A proline lies within a strand of this bacterial DUF1064 domain-containing protein, amid aromatic and aliphatic side chains. The surface offers a binder both nonpolar packing and backbone groups for hydrogen bonding. All structures and binding effects described here are computed rather than measured.

Target sequence: MPACDVKTQKPNKFHAVMCEADGIKFRSKKERRRYLELMALQNAGECWFLRQVPFYLPGNTKYVLDFLVFWKDGRQTFEDSKGKKTPMYIMKKKQVEALYPVRIVEP

Starting design, a 71-residue helical minibinder: SAFDEMAEVLKEQGYDDFAKVIESIREELESMSPKQAAKLLIKLIKIQLGAVDPKLAKEAADEFEERFKNQ

This is the structural model for those sequences.
Amino acid sequence: MPACDVKTQKPNKFHAVMCEADGIKFRSKKERRRYLELMALQNAGECWFLRQVPFYLPGNTKYVLDFLVFWKDGRQTFEDSKGKKTPMYIMKKKQVEALYPVRIVEP
Amino acid sequence: SAFDEMAEVLKEQGYDDFAKVIESIREELESMSPKQAAKLLIKLIKIQLGAVDPKLAKEAADEFEERFKNQ
């Protein structure tokens, strides 16, 4: 269940706008904010980025990365904008970093 | 399209997982210029396919670069 971190008991237009941009619903305000930052950087020619990039793992499972950013200087950054603490998340992140030449960071 | 051709080749080579990745981001790639999409795809090939089969990743990246260098 995607949940916006805005503390309300009832959804309303204000709450929905806080978790949505460009027709995309985000799981958190943090993810939405990073998307808007990356859109601005991309429009300025500083990077290109992809959203929701799967990294497949053994056992027919996958880890879905929030943002894969390609900077104009040739670097890549692998961003996950949520601090998930579940054992499953921790295990999948470790597997991705062991199998792929990536280090996932929280921006 | 070149993305469909690449995905089919990857499936025939037994790399279904990477073919699924391409299909997952296909709309984003198609919203870019062909040259930009090729640049990102080449980088993604090296990151993901290169982890499993470095030789195939190099061959695929080289072929994709050749196909789109005149775009």

In the binder's second helix, D17, K20, V21 and S24 cover target P54 and Y56, while E28 meets target L50 and R51. The third helix runs from Q36, beside target W48, to Q48 and A51, beside target Y100. Below, residues belong to the binder unless marked as the target's.

## Candidate 1

V21R, E28A and A51Q are computed to be strongly unfavorable. No reliable pose emerges, so only the old contacts offer clues. Alanine cannot reproduce the hydrogen bond from E28 to the target R51 backbone, and arginine brings charge where V21 rests against target P54 and Y56.

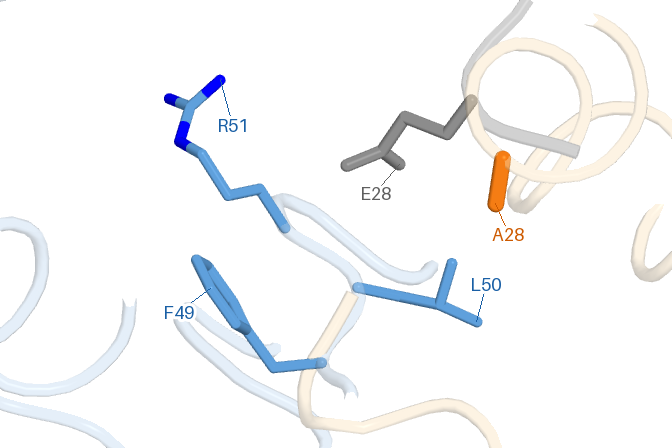
E28A overlaid on the earlier pose near target F49, L50 and R51, with the old side chain gray, the new one orange and target residues blue. Here and below, any dashes link polar atoms that lie close in one sampled model; the text goes by what most predictions agree on, which may be fewer bonds.

## Candidate 2

With Q13K and L40I, predicted affinity increases. Isoleucine keeps leucine's contacts with target L50 and F70 but leaves target W48, and K43 gains a hydrogen bond to the target G74 backbone. Position 13 has no steady partner, so the altered branching at 40 is the likelier cause. Both mutations enter the running best.

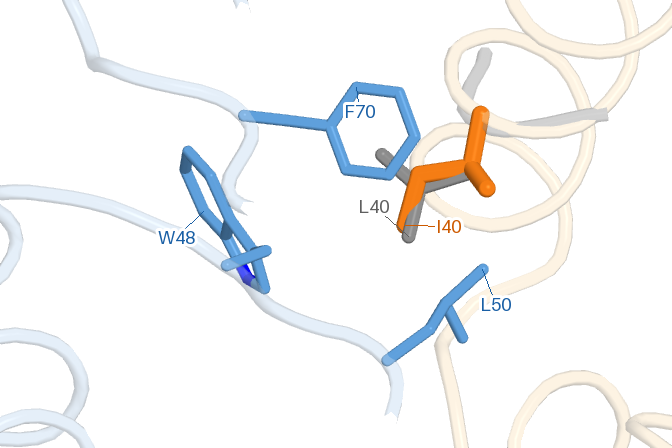
L40I beside target W48, L50 and F70.

## Candidate 3

Predicted affinity decreases sharply with K20M, M32L and Q48S. Serine retains glutamine's hydrogen bond to the target P54 backbone but loses its packing against target F55 and Y100, plausibly because it is too short. The binder shifts, and positions 20 and 21 lose contact with target Y56.

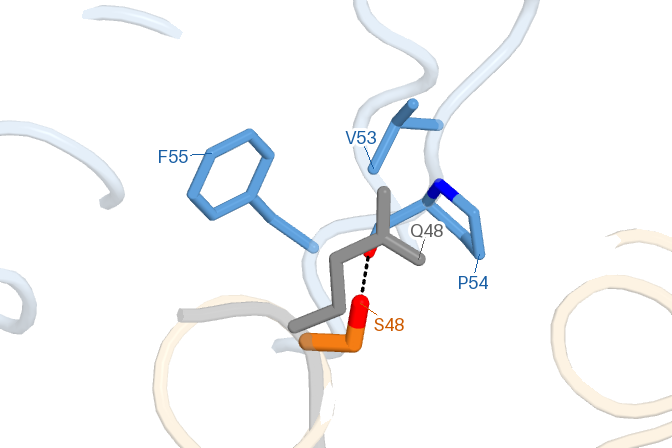
Q48S near target V53, P54 and F55, with the old binder overlaid on the new pose.

## Candidate 4

F3Y with Q48A is computed to be very unfavorable. Position 3 lies outside the interface, whereas alanine removes the amide that bonds to target P54. The binder settles differently, and new hydrogen bonds from the A48 backbone to target Y56 and Y100 apparently fail to compensate.

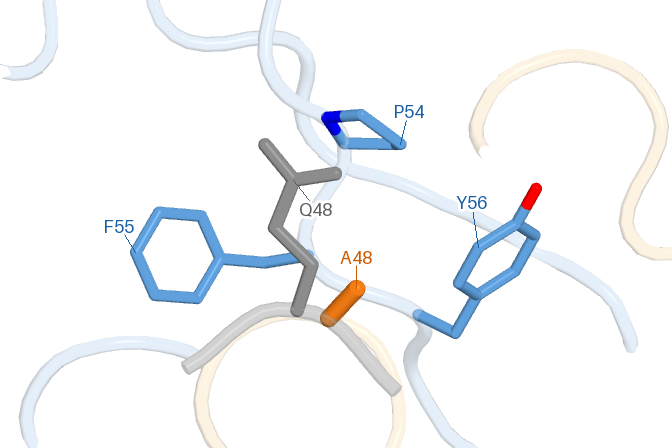
Q48A near target P54, F55 and Y56, with the old binder overlaid on the new pose.

## Candidate 5

E28A and I47F greatly decrease predicted affinity, leaving no dependable pose. Alanine gives up the side chain that bonds to target R51, and phenylalanine may be too bulky where I47 meets target F78. Either could be responsible.

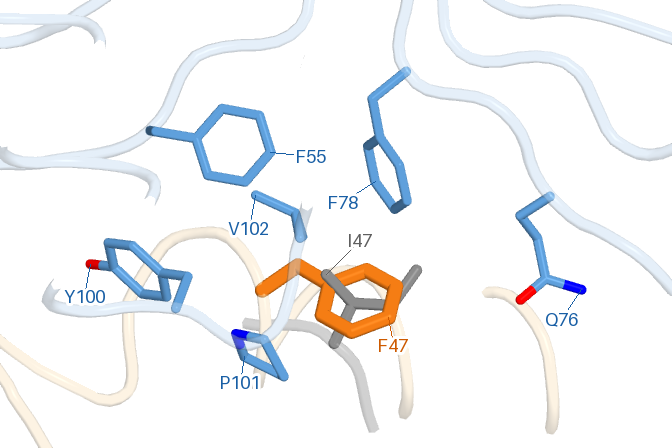
I47F among target F55, Q76, F78 and Y100.

## Candidate 6

The pair D17Y and Q48V is computed to be strongly unfavorable. The binder cannot be placed with confidence. Valine has no side-chain group to bond with the target P54 backbone, a plausible cost, while the effect of tyrosine near target Y56 remains unresolved.

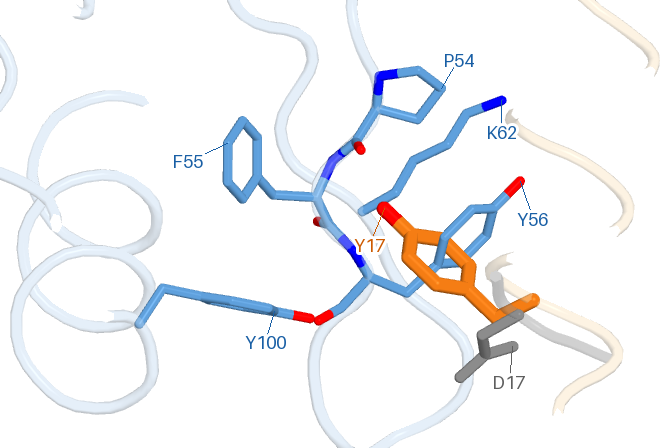
D17Y overlaid on the earlier pose near target P54, Y56 and K62.

## Candidate 7

Predicted affinity increases with I25L, E28Q and F68Y, and all three are carried forward. L25 packs against target V53, which isoleucine only grazes. Q28 preserves the bond to the target R51 backbone and now packs against that residue as well as target L50. Y68 makes no steady contact, so a closer fit of the second helix may explain the gain.

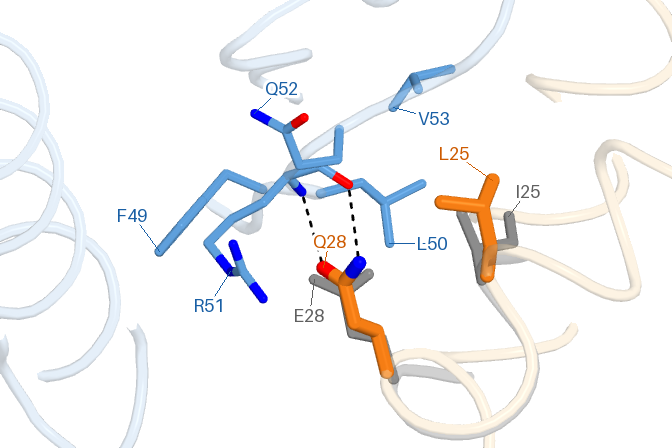
E28Q and I25L along target L50, R51 and V53.

## Candidate 8

D17H, L41A and Q48A bring a large decrease in predicted affinity. Histidine still lies against target Y56, but A48 loses target P54 and F55, and neither it nor A51 sits firmly on target Y100. Position 41 has no steady target contact before or after.

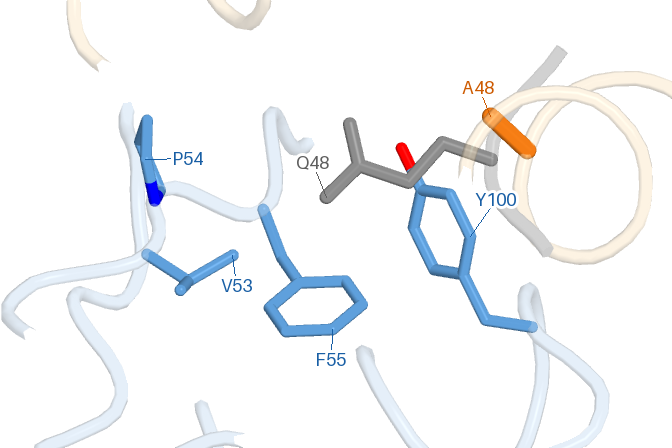
Q48A facing target P54, F55 and Y100.

## Candidate 9

V9K, D17H and Q48A are computed to be unfavorable. H17 adds a hydrogen bond to target N60, yet alanine again forfeits glutamine's bond and most of its aromatic packing. K9 stays outside the interface.

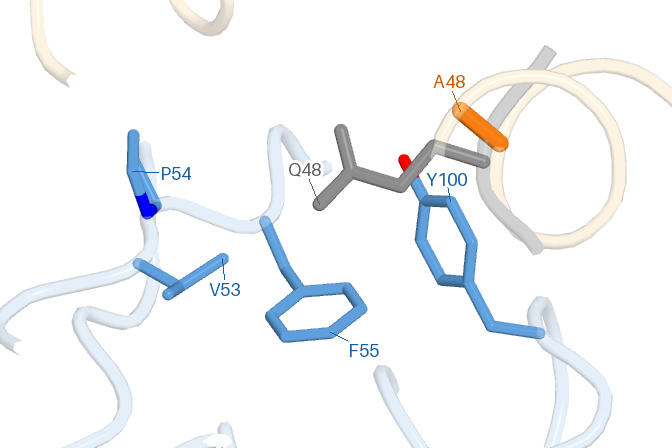
Q48A beside target V53, P54, F55 and Y100.

## Candidate 10

With just D17H and Q48A, predicted affinity decreases. The contacts change as in candidate 9, so V9K seems to matter little. The steeper fall in candidate 8 points to L41A, perhaps because leucine supports the binder's own fold.

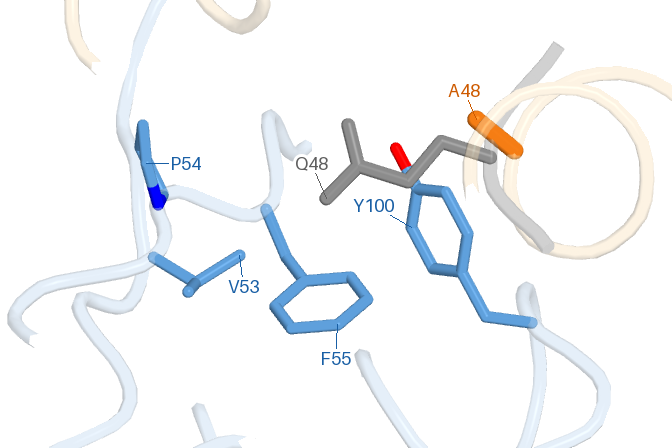
Q48A with target P54, F55 and Y100.

## Candidate 11

Q36N and A51L decrease predicted affinity. Asparagine keeps the contact with target W48. Leucine meets target P101 instead of target Y100, and Q48 also loses that tyrosine, suggesting that the larger residue at 51 disturbs its neighbor's seating.

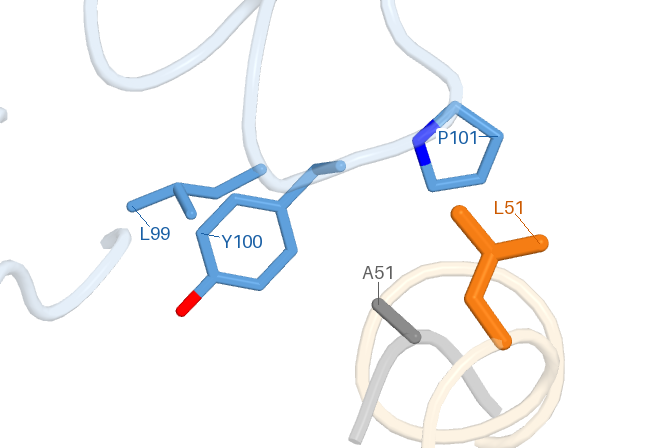
A51L near target L99, Y100 and P101.

## Candidate 12

F3Y, E27D and I40V leave predicted affinity essentially unchanged and are not retained. Valine, one carbon smaller than isoleucine, still covers target L50 and F70. Positions 3 and 27 make no lasting target contact.

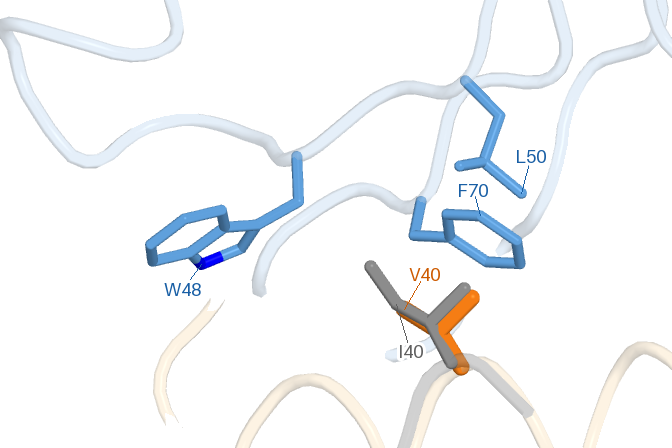
I40V against target W48, L50 and F70.

## Candidate 13

M6L, D17Q and I40V are computed to be roughly neutral, so the running best stands. V40 again holds its nonpolar contacts, and L6 is outside the interface. Q17 stays on target Y56 and adds a hydrogen bond to target N60, without a net benefit in this combination.

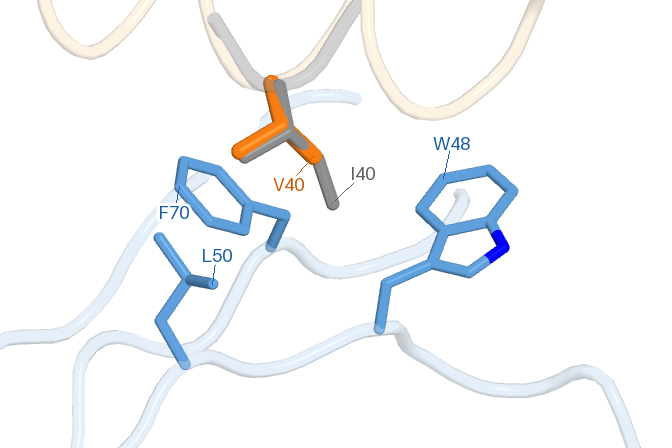
I40V near target W48, L50 and F70.

## Candidate 14

Predicted affinity decreases steeply with D17A and Q48R. Alanine maintains contact with target Y56. Arginine reaches target Y100 but loses target F55 and the bond to target P54, and A51 loses its packing. A long, charged side chain appears to be a poor substitute for glutamine here.

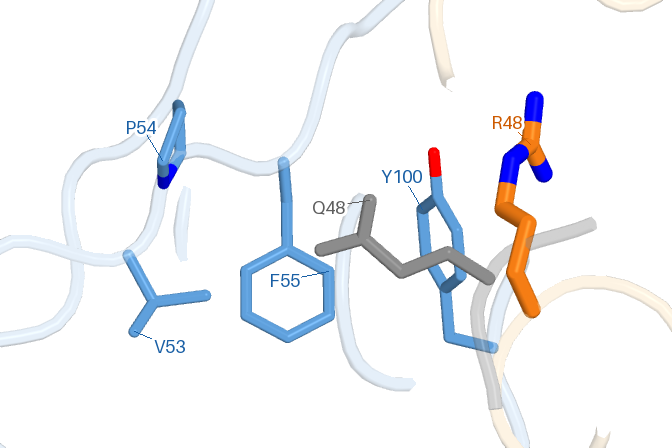
Q48R beside target P54, F55 and Y100.

## Candidate 15

Together, D17L, V21I and I40G are computed to be unfavorable. L17 and I21 keep their predecessors' partners, although K20 leaves target Y56. Glycine loses target L50 and only brushes target F70, probably leaving this nonpolar patch poorly covered; it may also loosen the helix.

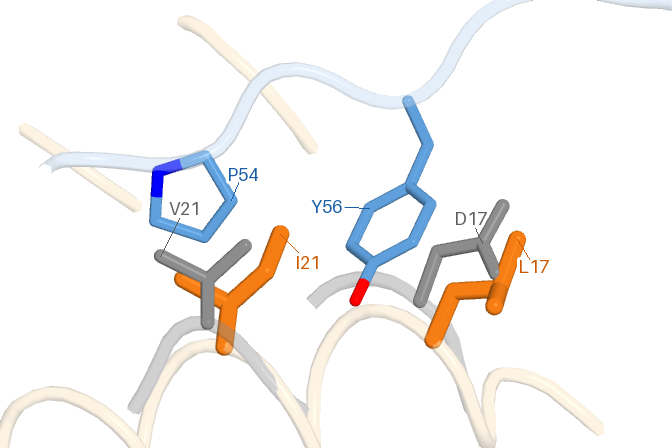
V21I and D17L over target P54 and Y56.

## Candidate 16

Y15Q, D17H and A60F increase predicted affinity and join the running best. Histidine packs against target Y56, as aspartate does, and adds the hydrogen bond to target N60, this time with Q48 intact. That bond may help, but Q17 forms it without a net gain. The ring itself could contribute, as could Q15 and F60, though neither steadily touches the target.

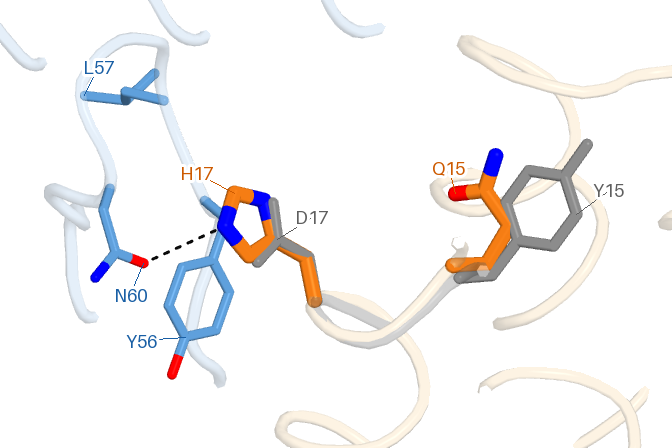
D17H and Y15Q near target Y56, L57 and N60.

## Candidate 17

With S24F, Q36W and Q48L, predicted affinity decreases. F24 gains packing against target P54, W36 stays on target W48, and L48 covers target F55 and Y100. However, the running best's hydrogen bonds from Q36 to target W48 and from Q48 to target P54 both vanish, and packing apparently does not make up for the pair.

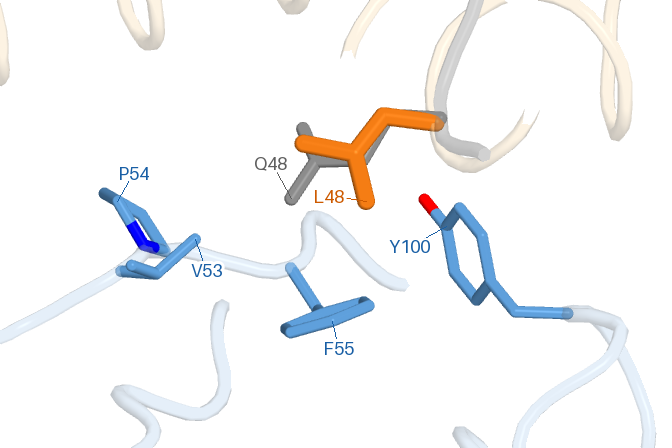
Q48L among target P54, F55 and Y100.

## Candidate 18

K20L, Q36V and Q48Y produce no clear change in predicted affinity and are not kept. L20 and V36 still contact target Y56 and W48, respectively, although the hydrogen bond from position 36 is gone. Tyrosine both bonds to the target P54 backbone and packs against target F55 and Y100, which may be why it can stand in for glutamine.

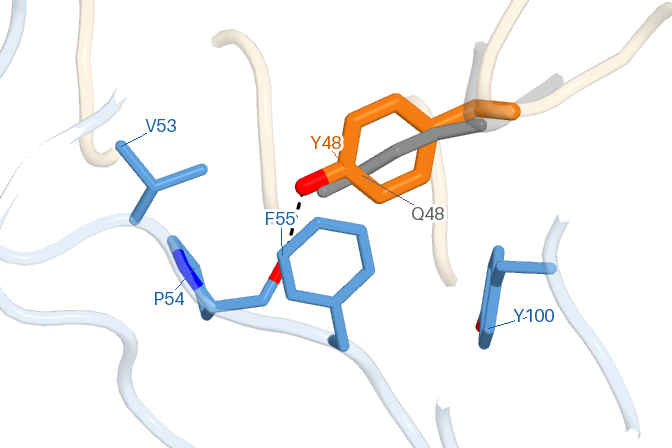
Q48Y among target P54, F55 and Y100.

## Candidate 19

Q36M, I40Y and L44E are computed to be highly unfavorable. Methionine loses target W48, while tyrosine keeps isoleucine's partners. Glutamate places a charge near target V53, F55 and L68, where shedding water is probably costly, though its share of the loss is not isolated.

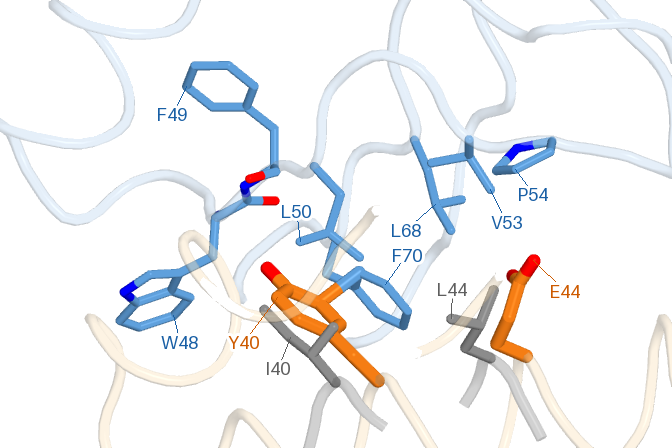
I40Y and L44E near target W48, L50, V53, L68 and F70.

## What the predictions favor

Candidate 16 is the best design overall, with predicted affinity far above that of the start. It carries Q13K, Y15Q, D17H, I25L, E28Q, L40I, A60F and F68Y.

Final sequence: SAFDEMAEVLKEKGQDHFAKVIESLREQLESMSPKQAAKILIKLIKIQLGAVDPKLAKEFADEFEERYKNQ

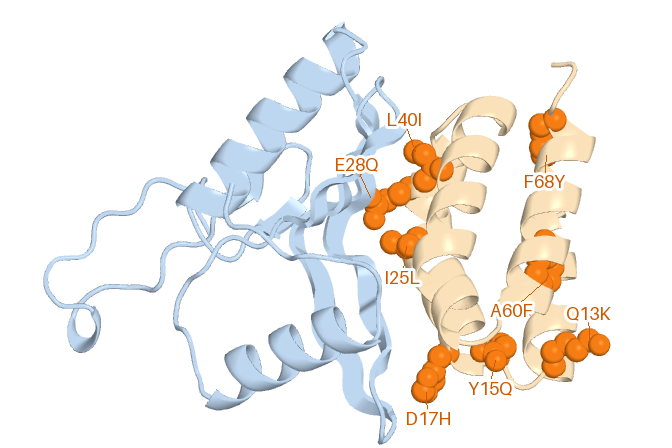
The final complex, with the target pale blue, the binder pale orange and side chains that differ from the start as orange spheres.

The predictions favor nonpolar coverage combined with hydrogen bonds to the target's backbone. Because mutations arrive in groups, the preference at each position is an inference. The clearest is at binder position 48, where glutamine or tyrosine bonds to target P54 while packing against target F55 and Y100. Every candidate with alanine, serine, valine, leucine or arginine there loses predicted affinity.

Along the second helix, the favored arrangement has histidine at 17 by target Y56 and N60, valine at 21 over target P54, leucine at 25 on target V53, and glutamine at 28 bonding to the target R51 backbone. Along the third, it has glutamine at 36 on target W48, isoleucine or valine at 40 on target L50 and F70, isoleucine at 47 on target F78, and a small alanine at 51 against target Y100. The predictions argue against stripping the side chains at 28, 40 or 41, adding bulk at 47 or 51, and introducing charge at 21 or 44.